# Design review: a minibinder for the Tll0287-like domain-containing protein

The target was the Tll0287-like domain-containing protein from Pseudomonadota.

Target sequence: MTSKTILYALLALAAAPAWADEVSQYAEESRAIVTPFMQQLMVENRKAIMEGGPESAIGVCKKIAPRMAGDLSRQHGIRLTRVSLKVRNPLLGTADAWEQATLLQFEERLAKGEKPEALEAAEIVNEPNGRYFRYMKGIVLQQGCVVCHGPSELMSAKVKARLAEDYPHDQATGYTPGQLRGGVSVKRRL

Starting binder: MTQFDLMLDNMYEFGKTYKKSDSYEEFVEAVEEFLEEKGYTDENYPPMTEEELRMLYDYFRDAQ

The predicted pose of the binder on its target:
């Protein structure tokens, strides 16, 4: 009396898809660009505050940050930009569909207790004209950022006047520390 | 890192305790008390200059 037992072995060889290894490589390259970019912007903001007071930091956002982003974009063959759901510069800061979805996911992750440092996203997407690598690093508001992005009662009259002059349609105030301010977005044609 | 850098990193928390009626001298005392409560003392962090203290004072007085 012989019973044939059909043994279905689940081979748990979860071979990572080839594109997942590619995603990790591009994510590492993007992080290597974005981290120094964010650090240098903090240096430029501090310098502007020291030289001309907190309202001078608006000039960093207006002039220096777009120039640095443009230089890095040309140097690396990418699109590097800062985007937000509450926009200060509508030309440069308006998030596309992928960026909007990613920023909303980052807000959900923060609400679930993820650390600000963990807020990255990376994937390969198909668009009508080609394949792209997309990367974002979250920008979480720190206590010092309230001078330009905080509640009205923590923003000086000089800062508010400079914002009204330079960004009359600004949406990027009323944040408190720990809230998602936006993201640094990298788009690379594959 | 200086005590000024630490104050910039704590603008929200300190700002919630700021009193507009404070004189410059009273403001400086409040800042020193805040730094002491946080453990950011002169032994570990270079103190603020007069210019830096004046900048912070002017900022908070102008805020609201």
């Amino acid at each position: 009396m012989t019973s044939k037992t059909i043994l279905y072995a689940l081979l748990a060889l979860a071979a990572a898809p080839a594109w997942a290894d590619e995603v990790s490589q591009y994510a590492e390259e993007s992080r290597a660009i974005v981290t120094p970019f964010m650090q240098q912007l903090m240096v430029e903001n501090r310098k502007a505050i020291m030289e001309g007071g907190p309202e001078s930091a608006i000039g960093v956002c207006k002039k220096i940050a777009p120039r640095m982003a443009g230089d890095l974009s040309r140097q690396h063959g990418i699109r590097l930009t800062r985007v937000s759901l509450k926009v200060r510069n509508p030309l440069l800061g308006t998030a596309d569909a992928w960026e909007q979805a990613t920023l909303l996911q980052f807000e959900e992750r923060l609400a679930k207790g993820e650390k600000p440092e963990a807020l990255e996203a990376a994937e390969i997407v198909n668009e009508p004209n080609g394949r792209y690598f997309r990367y974002m690093k979250g920008i979480v508001l720190q206590q010092g950022c309230v001078v330009c992005h905080g509640p009205s009662e923590l923003m000086s009259a000089k800062v508010k006047a400079r914002l009204a002059e330079d960004y009359p349609h600004d949406q990027a105030t009323g944040y408190t520390p720990g809230q998602l301010r936006g993201g640094v977005s990298v788009k690379r044609r594959l | 890192m200086t005590q000024f850098d630490l104050m910039l990193d704590n603008m929200y928390e300190f700002g919630k305790t700021y009193k507009k009626s404070d004189s410059y001298e009273e403001f400086v005392e409040a800042v020193e008390e805040f730094l002491e409560e946080k453990g950011y003392t002169d032994e570990n962090y270079p103190p603020m200059t007069e210019e830096e203290l004046r900048m912070l004072y002017d900022y908070f007085r102008d805020a609201q």

All structures and outcomes here are a model's predictions, plausible but never checked by measurement.

## The binder's first and third helices

The first variant, D9H/D62T/A63L, edited a starting design that had no reliable placement on the target, and so no assignable contacts. Predicted affinity after these edits was essentially unchanged. The binder still found no definite site, and the starting design remained the parent.

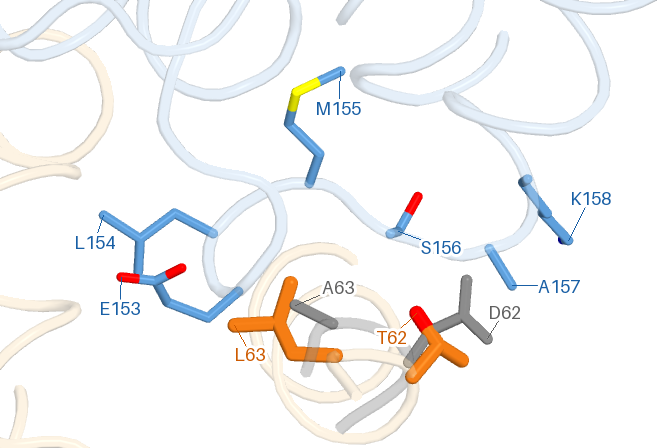
A63L and D62T near target residues Glu153 to Lys158, with old side chains in gray, new ones in orange and target residues in blue. In every panel, a dashed line is a polar contact in that particular model; the description keeps to bonds found in a majority of the models.

The D5W/E13L/Y59E variant was built from the same unplaced parent. It was predicted to be the weaker binder. Its position was also uncertain, so no contacts could explain the loss, and the edits were dropped.

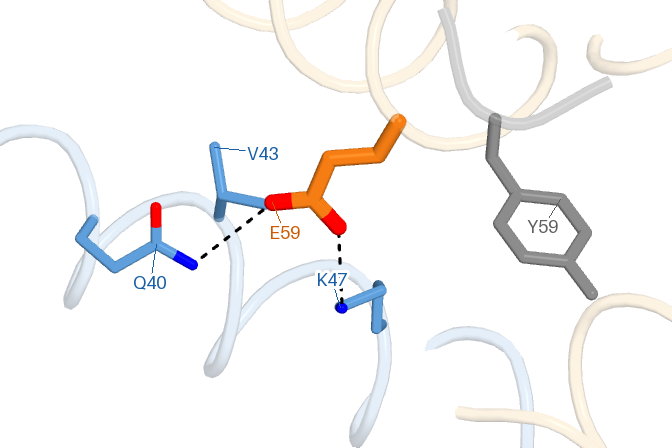
Y59E near target Gln40, Val43 and Lys47, with the old binder laid onto the new pose.

M11F/T17I changed two first-helix residues with no established partners. My read was a large gain in predicted affinity, and this variant became the parent. The binder now docked in a defined way, with Phe11 against target Val147 and a backbone hydrogen bond to target Gln143. Ile17 made no lasting contact. The aromatic ring plausibly anchored the helix on a nonpolar patch, though neither edit was tested alone.

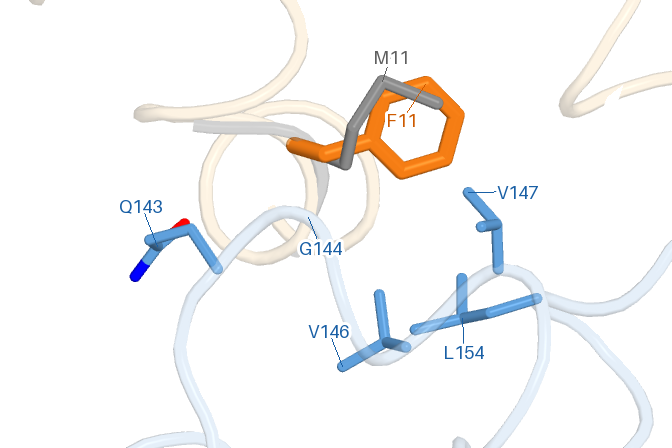
M11F with target Gln143, Gly144, Val146, Val147 and Leu154.

## Around target Arg46 and Gln143

F4H/D5E/A63L altered both ends of the binder. Phe4 had rested on target Arg46, Ile49 and Met50, Asp5 had formed a salt bridge with that arginine, and Ala63 had grazed the target's Ser152 to Ser156 loop. Against the parent, the variant ranked far lower for predicted binding and was discarded. His4 kept only Met50, and Glu5 lost the bridge. Leu63 reached target Leu154 and Ser156, but binder Tyr59 lost its hold on both. Reduced nonpolar packing and the broken charge pair probably contributed.

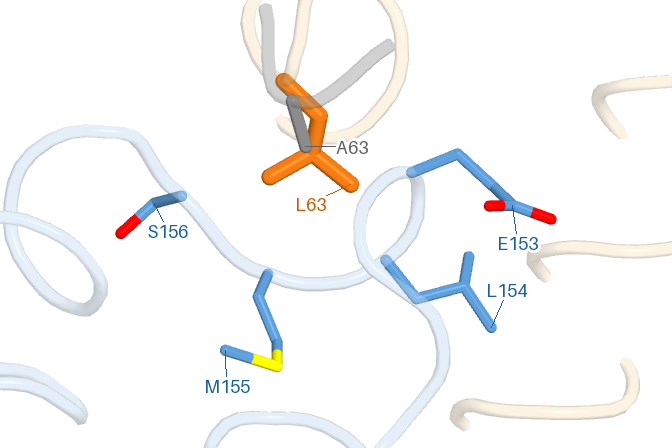
A63L with target Glu153, Leu154, Met155 and Ser156.

E13D/K19V replaced Glu13, which had a backbone hydrogen bond to target Gln143, and Lys19, which had a salt bridge to target Glu153. Modelled binding held steady, and the parent stayed. Asp13 added a hydrogen bond to Gln143 while Val19 fell out of contact, so a gain and a loss may have cancelled.

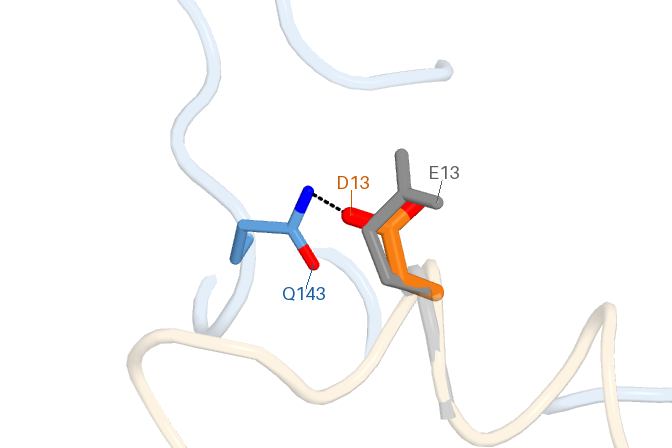
E13D beside target Gln143.

## Target Val147 and the Leu154 loop

F11W/Y59R changed the ring lying on target Val147 and the tyrosine that met target Ser156 and hydrogen-bonded to the Leu154 backbone. Computed affinity was sharply reduced, and the edits were dropped. The binder no longer had a dependable placement. Tryptophan may have been too bulky, or arginine a poor substitute for the tyrosine ring.

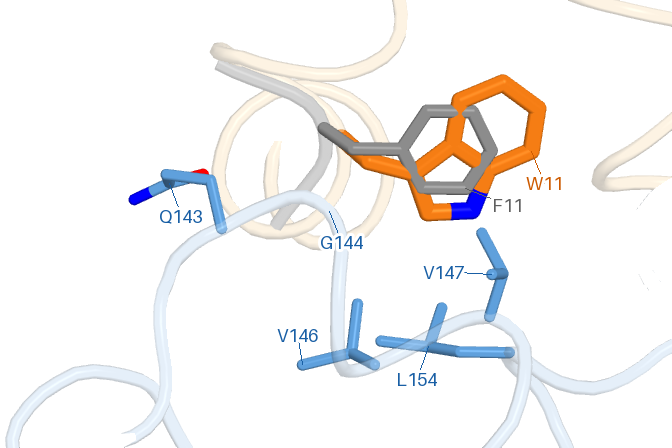
F11W with target Gln143, Gly144, Val146, Val147 and Leu154.

The N10S/K19L/F60K variant was built from a parent whose Asn10 brushed target Gln143, whose Lys19 paired with target Glu153 and whose Phe60 lay against target Leu154. It was predicted to be much the weaker binder and was set aside. Leu19 reached Leu154, but Lys60 made no stable contact, and binder Tyr59 lost its hydrogen bond. Trading an aromatic ring for a charge beside a leucine was a likely cost.

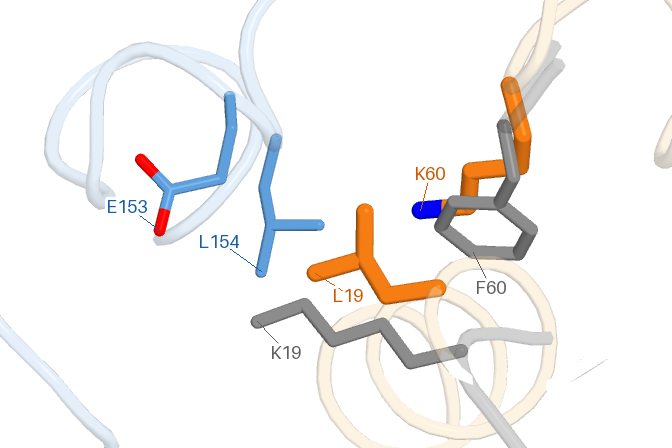
K19L and F60K with target Glu153 and Leu154.

D9L/F11M/Y12V replaced Asp9, a salt-bridge partner of target Arg46, along with Phe11 on target Val147 and Tyr12, which spanned target Gln143, Val146, Leu154, Thr176 and Pro177. I read the prediction as a large loss in affinity, so the parent stood. Leu9 could not form the bridge, Met11 kept Val147 but lost its backbone hydrogen bond, and Val12 fell short of Leu154 and Thr176. Lost charge pairing and lost aromatic surface could both have mattered.

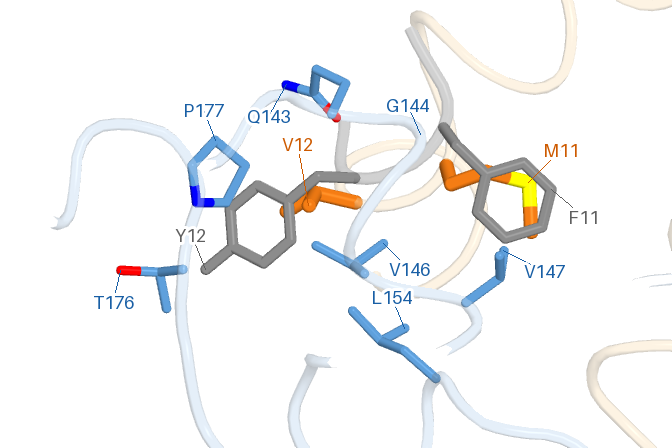
Y12V and F11M with target Gln143, Gly144, Val146, Val147, Leu154, Thr176 and Pro177.

M1Q/E13D/K19L edited Met1, which had no regular partner, Glu13 at target Gln143 and Lys19 at target Glu153. Benchmarked against the parent, it ranked higher for predicted binding, and all three edits were carried forward. Gln1 stayed free, Asp13 added its hydrogen bond to Gln143, and Leu19 lay against both Glu153 and target Leu154. Since E13D/K19V had been neutral, leucine's longer reach was a plausible difference, although M1Q was not excluded. K19L had not been enough when paired with N10S/F60K.

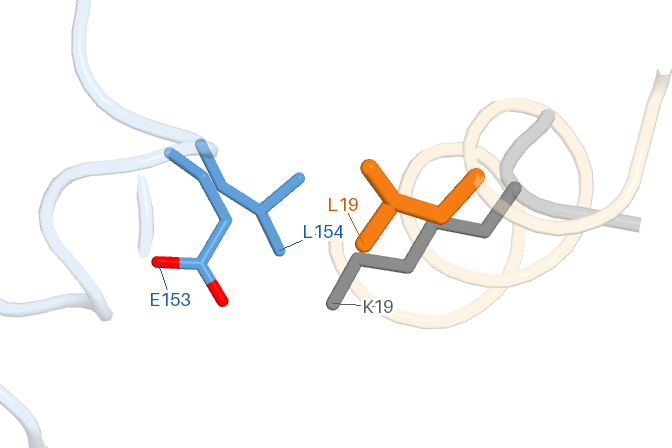
K19L with target Glu153 and Leu154.

## The Arg46 helix and the Ser156 edge of the target

In L8M/K16L/E32D, only Leu8 had been engaged, touching target Arg46 and Gly144 and sharing a backbone hydrogen bond with the latter. With these edits, predicted binding stayed about level, and the parent was kept. Met8 preserved those contacts and added target Ile49 and Val147, while Leu16 and Asp32 stayed off the target. Binder Leu19 slipped from target Leu154, perhaps offsetting the extra packing.

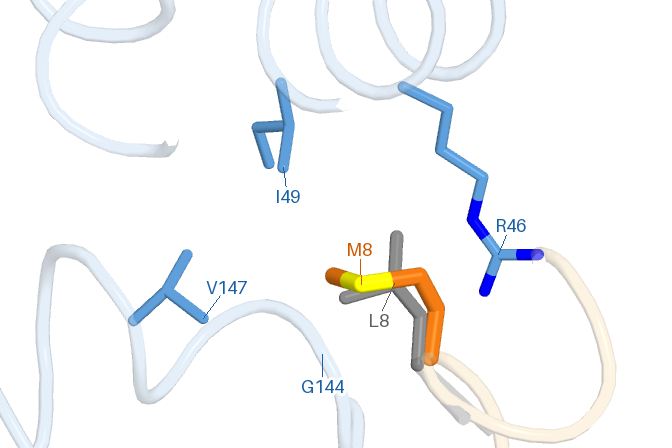
L8M with target Arg46, Ile49, Gly144 and Val147.

D5E/D13E/A63Q lengthened the aspartates bonded to target Arg46 and Gln143, and the alanine skimming the target loop. Expected affinity fell steeply, and the variant was discarded. Gln63 gained hydrogen bonds to the backbone of target Ser156 and Ala157, but Glu5 lost the salt bridge and Glu13 kept only its backbone bond. Both D5E variants broke that bridge, suggesting that length mattered as well as charge. Both also enlarged Ala63, so the cause of the drop remained ambiguous.

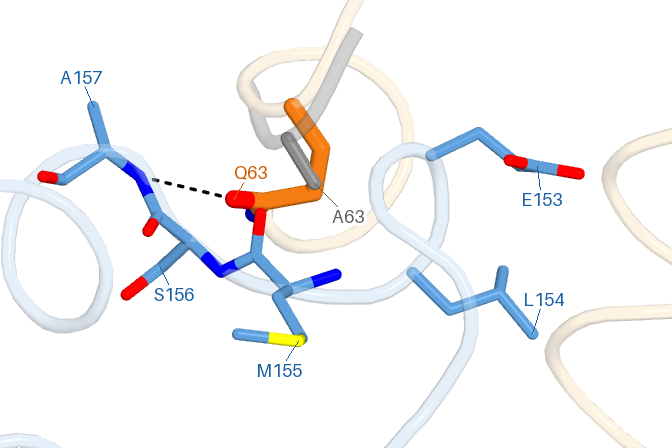
A63Q with target residues Glu153 to Ala157.

## The binder's first helix along target Gln143 and Leu154

The N10H/L19V/Q64Y variant came from a parent with Asn10 just reaching target Gln143, Leu19 on target Glu153 and Leu154, and Gln64 hydrogen-bonded to the Glu153 backbone. It was modelled as a far weaker binder and was not kept. No trustworthy pose remained. Valine at position 19 had been tolerated earlier, which cast some suspicion on the new rings at 10 and 64.

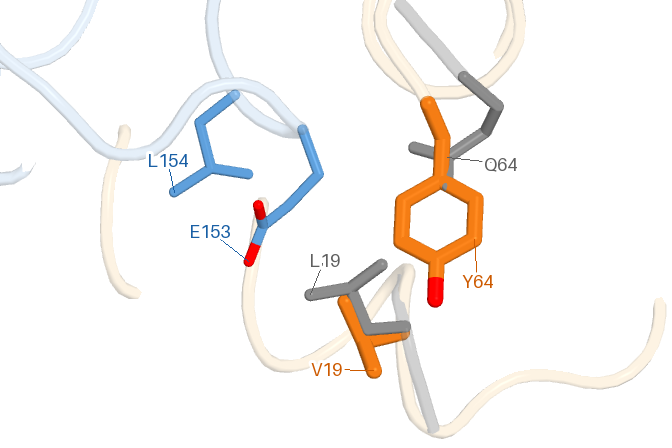
Q64Y and L19V with target Glu153 and Leu154.

N10R/D13N/G15A changed Asn10 and Asp13, which respectively grazed and hydrogen-bonded to target Gln143, and Gly15, which lightly met target Leu154. My read was a large loss in predicted affinity, leaving the parent in place. The docking became uncertain. A methyl group at position 15 might have crowded Leu154, or the more positive charge near Gln143 might have been unfavorable, but no contacts were available to decide.

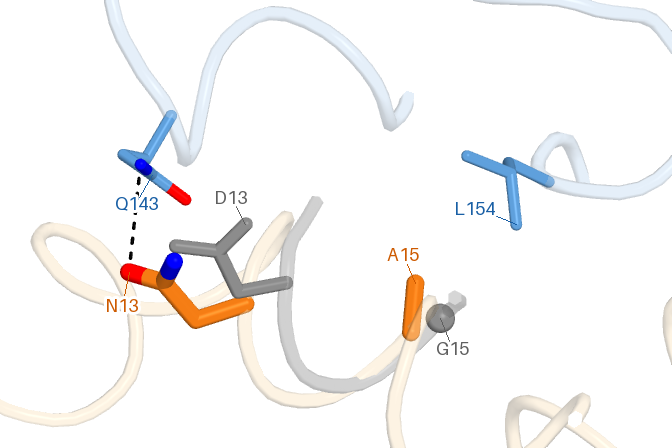
D13N and G15A with target Gln143 and Leu154.

Y18F/E43D edited a first-helix residue and a loop residue, neither in regular contact with the target. The variant ranked about equally with the parent for computed binding and was not adopted. Both new residues stayed clear of the target, consistent with conservative changes outside the interface mattering little.

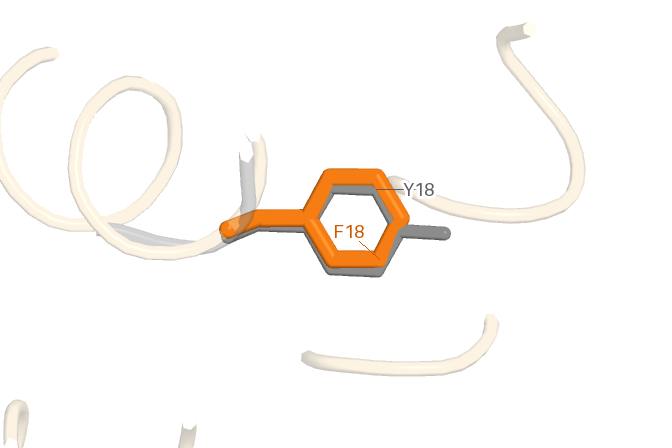
Y18F, with no target residue close enough to be drawn.

L8I/Y12M/L19N replaced Leu8 on target Arg46 and Gly144, Tyr12 on target Val146, Leu154, Thr176 and Pro177, and Leu19 on target Glu153 and Leu154. With these edits, predicted binding weakened greatly, and they were dropped. The binder lost its defined position. Branching near the backbone at 8, the missing ring at 12 and a polar group at 19 could each have disturbed the packing.

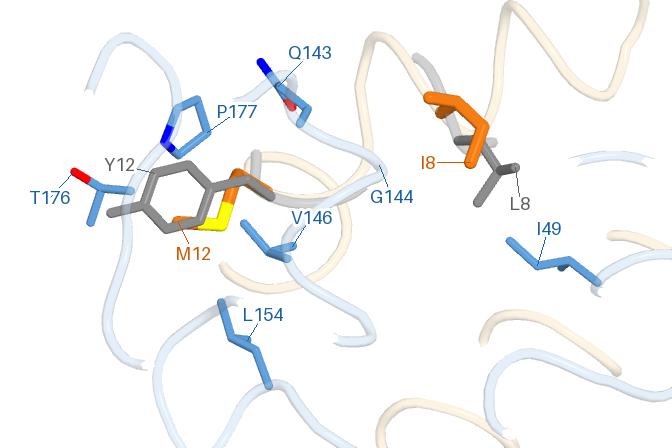
Y12M and L8I with target Ile49, Gln143, Gly144, Val146, Leu154, Thr176 and Pro177.

Y12I/L19R changed the tyrosine and leucine that shared target Leu154. Modelled affinity afterward was greatly reduced, and the parent was retained. Again no reliable pose emerged. Every variant replacing Tyr12 had fared much worse, suggesting a need for its broad ring, though other edits always came along.

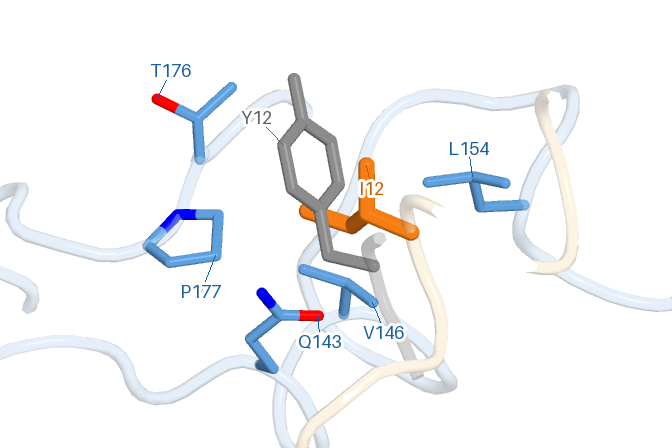
Y12I with target Gln143, Val146, Leu154, Thr176 and Pro177.

The N10Y/D13Q variant altered the parent at target Gln143, which Asn10 had brushed and Asp13 had hydrogen-bonded. It was predicted to be by far the weaker binder and was set aside. Tyr10 still only grazed Gln143, and Gln13 kept just the backbone bond. That modest change in contacts did not fully explain so large a loss.

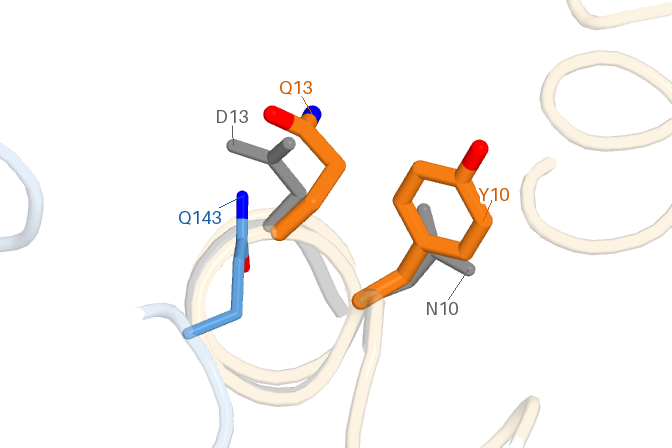
D13Q and N10Y beside target Gln143.

## The whole interface

The best design was the M1Q/E13D/K19L variant, which also carried M11F/T17I. It had a confidently modelled interface and far better predicted binding than the start.

Final binder: QTQFDLMLDNFYDFGKIYLKSDSYEEFVEAVEEFLEEKGYTDENYPPMTEEELRMLYDYFRDAQ

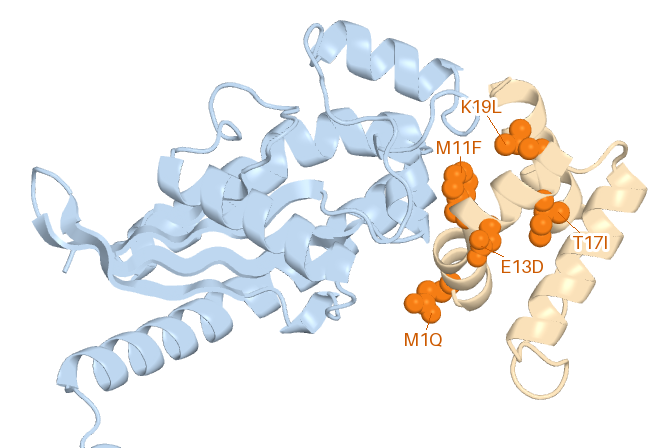
The final complex, with the target in pale blue, the binder in pale orange and side chains that differ from the start as orange spheres.

The predictions favored an interface carried by the binder's first helix. It placed aromatic rings on largely nonpolar surfaces: Phe4 on target Ile49 and Met50, Phe11 on target Val146 and Val147, and Tyr12 across target Val146, Leu154, Thr176 and Pro177. Leucine or methionine suited position 8, beside target Gly144. Short acidic side chains served the polar sites, with Asp5 and Asp9 pairing with target Arg46 and Asp13 bonding to target Gln143. Along the target's Glu153 to Ser156 loop, the favored binder supplied packing from Leu19, Tyr59 and Phe60, and a hydrogen bond from Gln64.

The predictions disfavored variants that replaced those interface rings, lengthened Asp5 or Asp13, or put a charge at 59 or 60. Changes to the lightly touching Asn10, Gly15 and Ala63 also accompanied large losses once the binder had a defined pose, even when they added contacts. Because the edits came in groups, each of these cautions is an inference.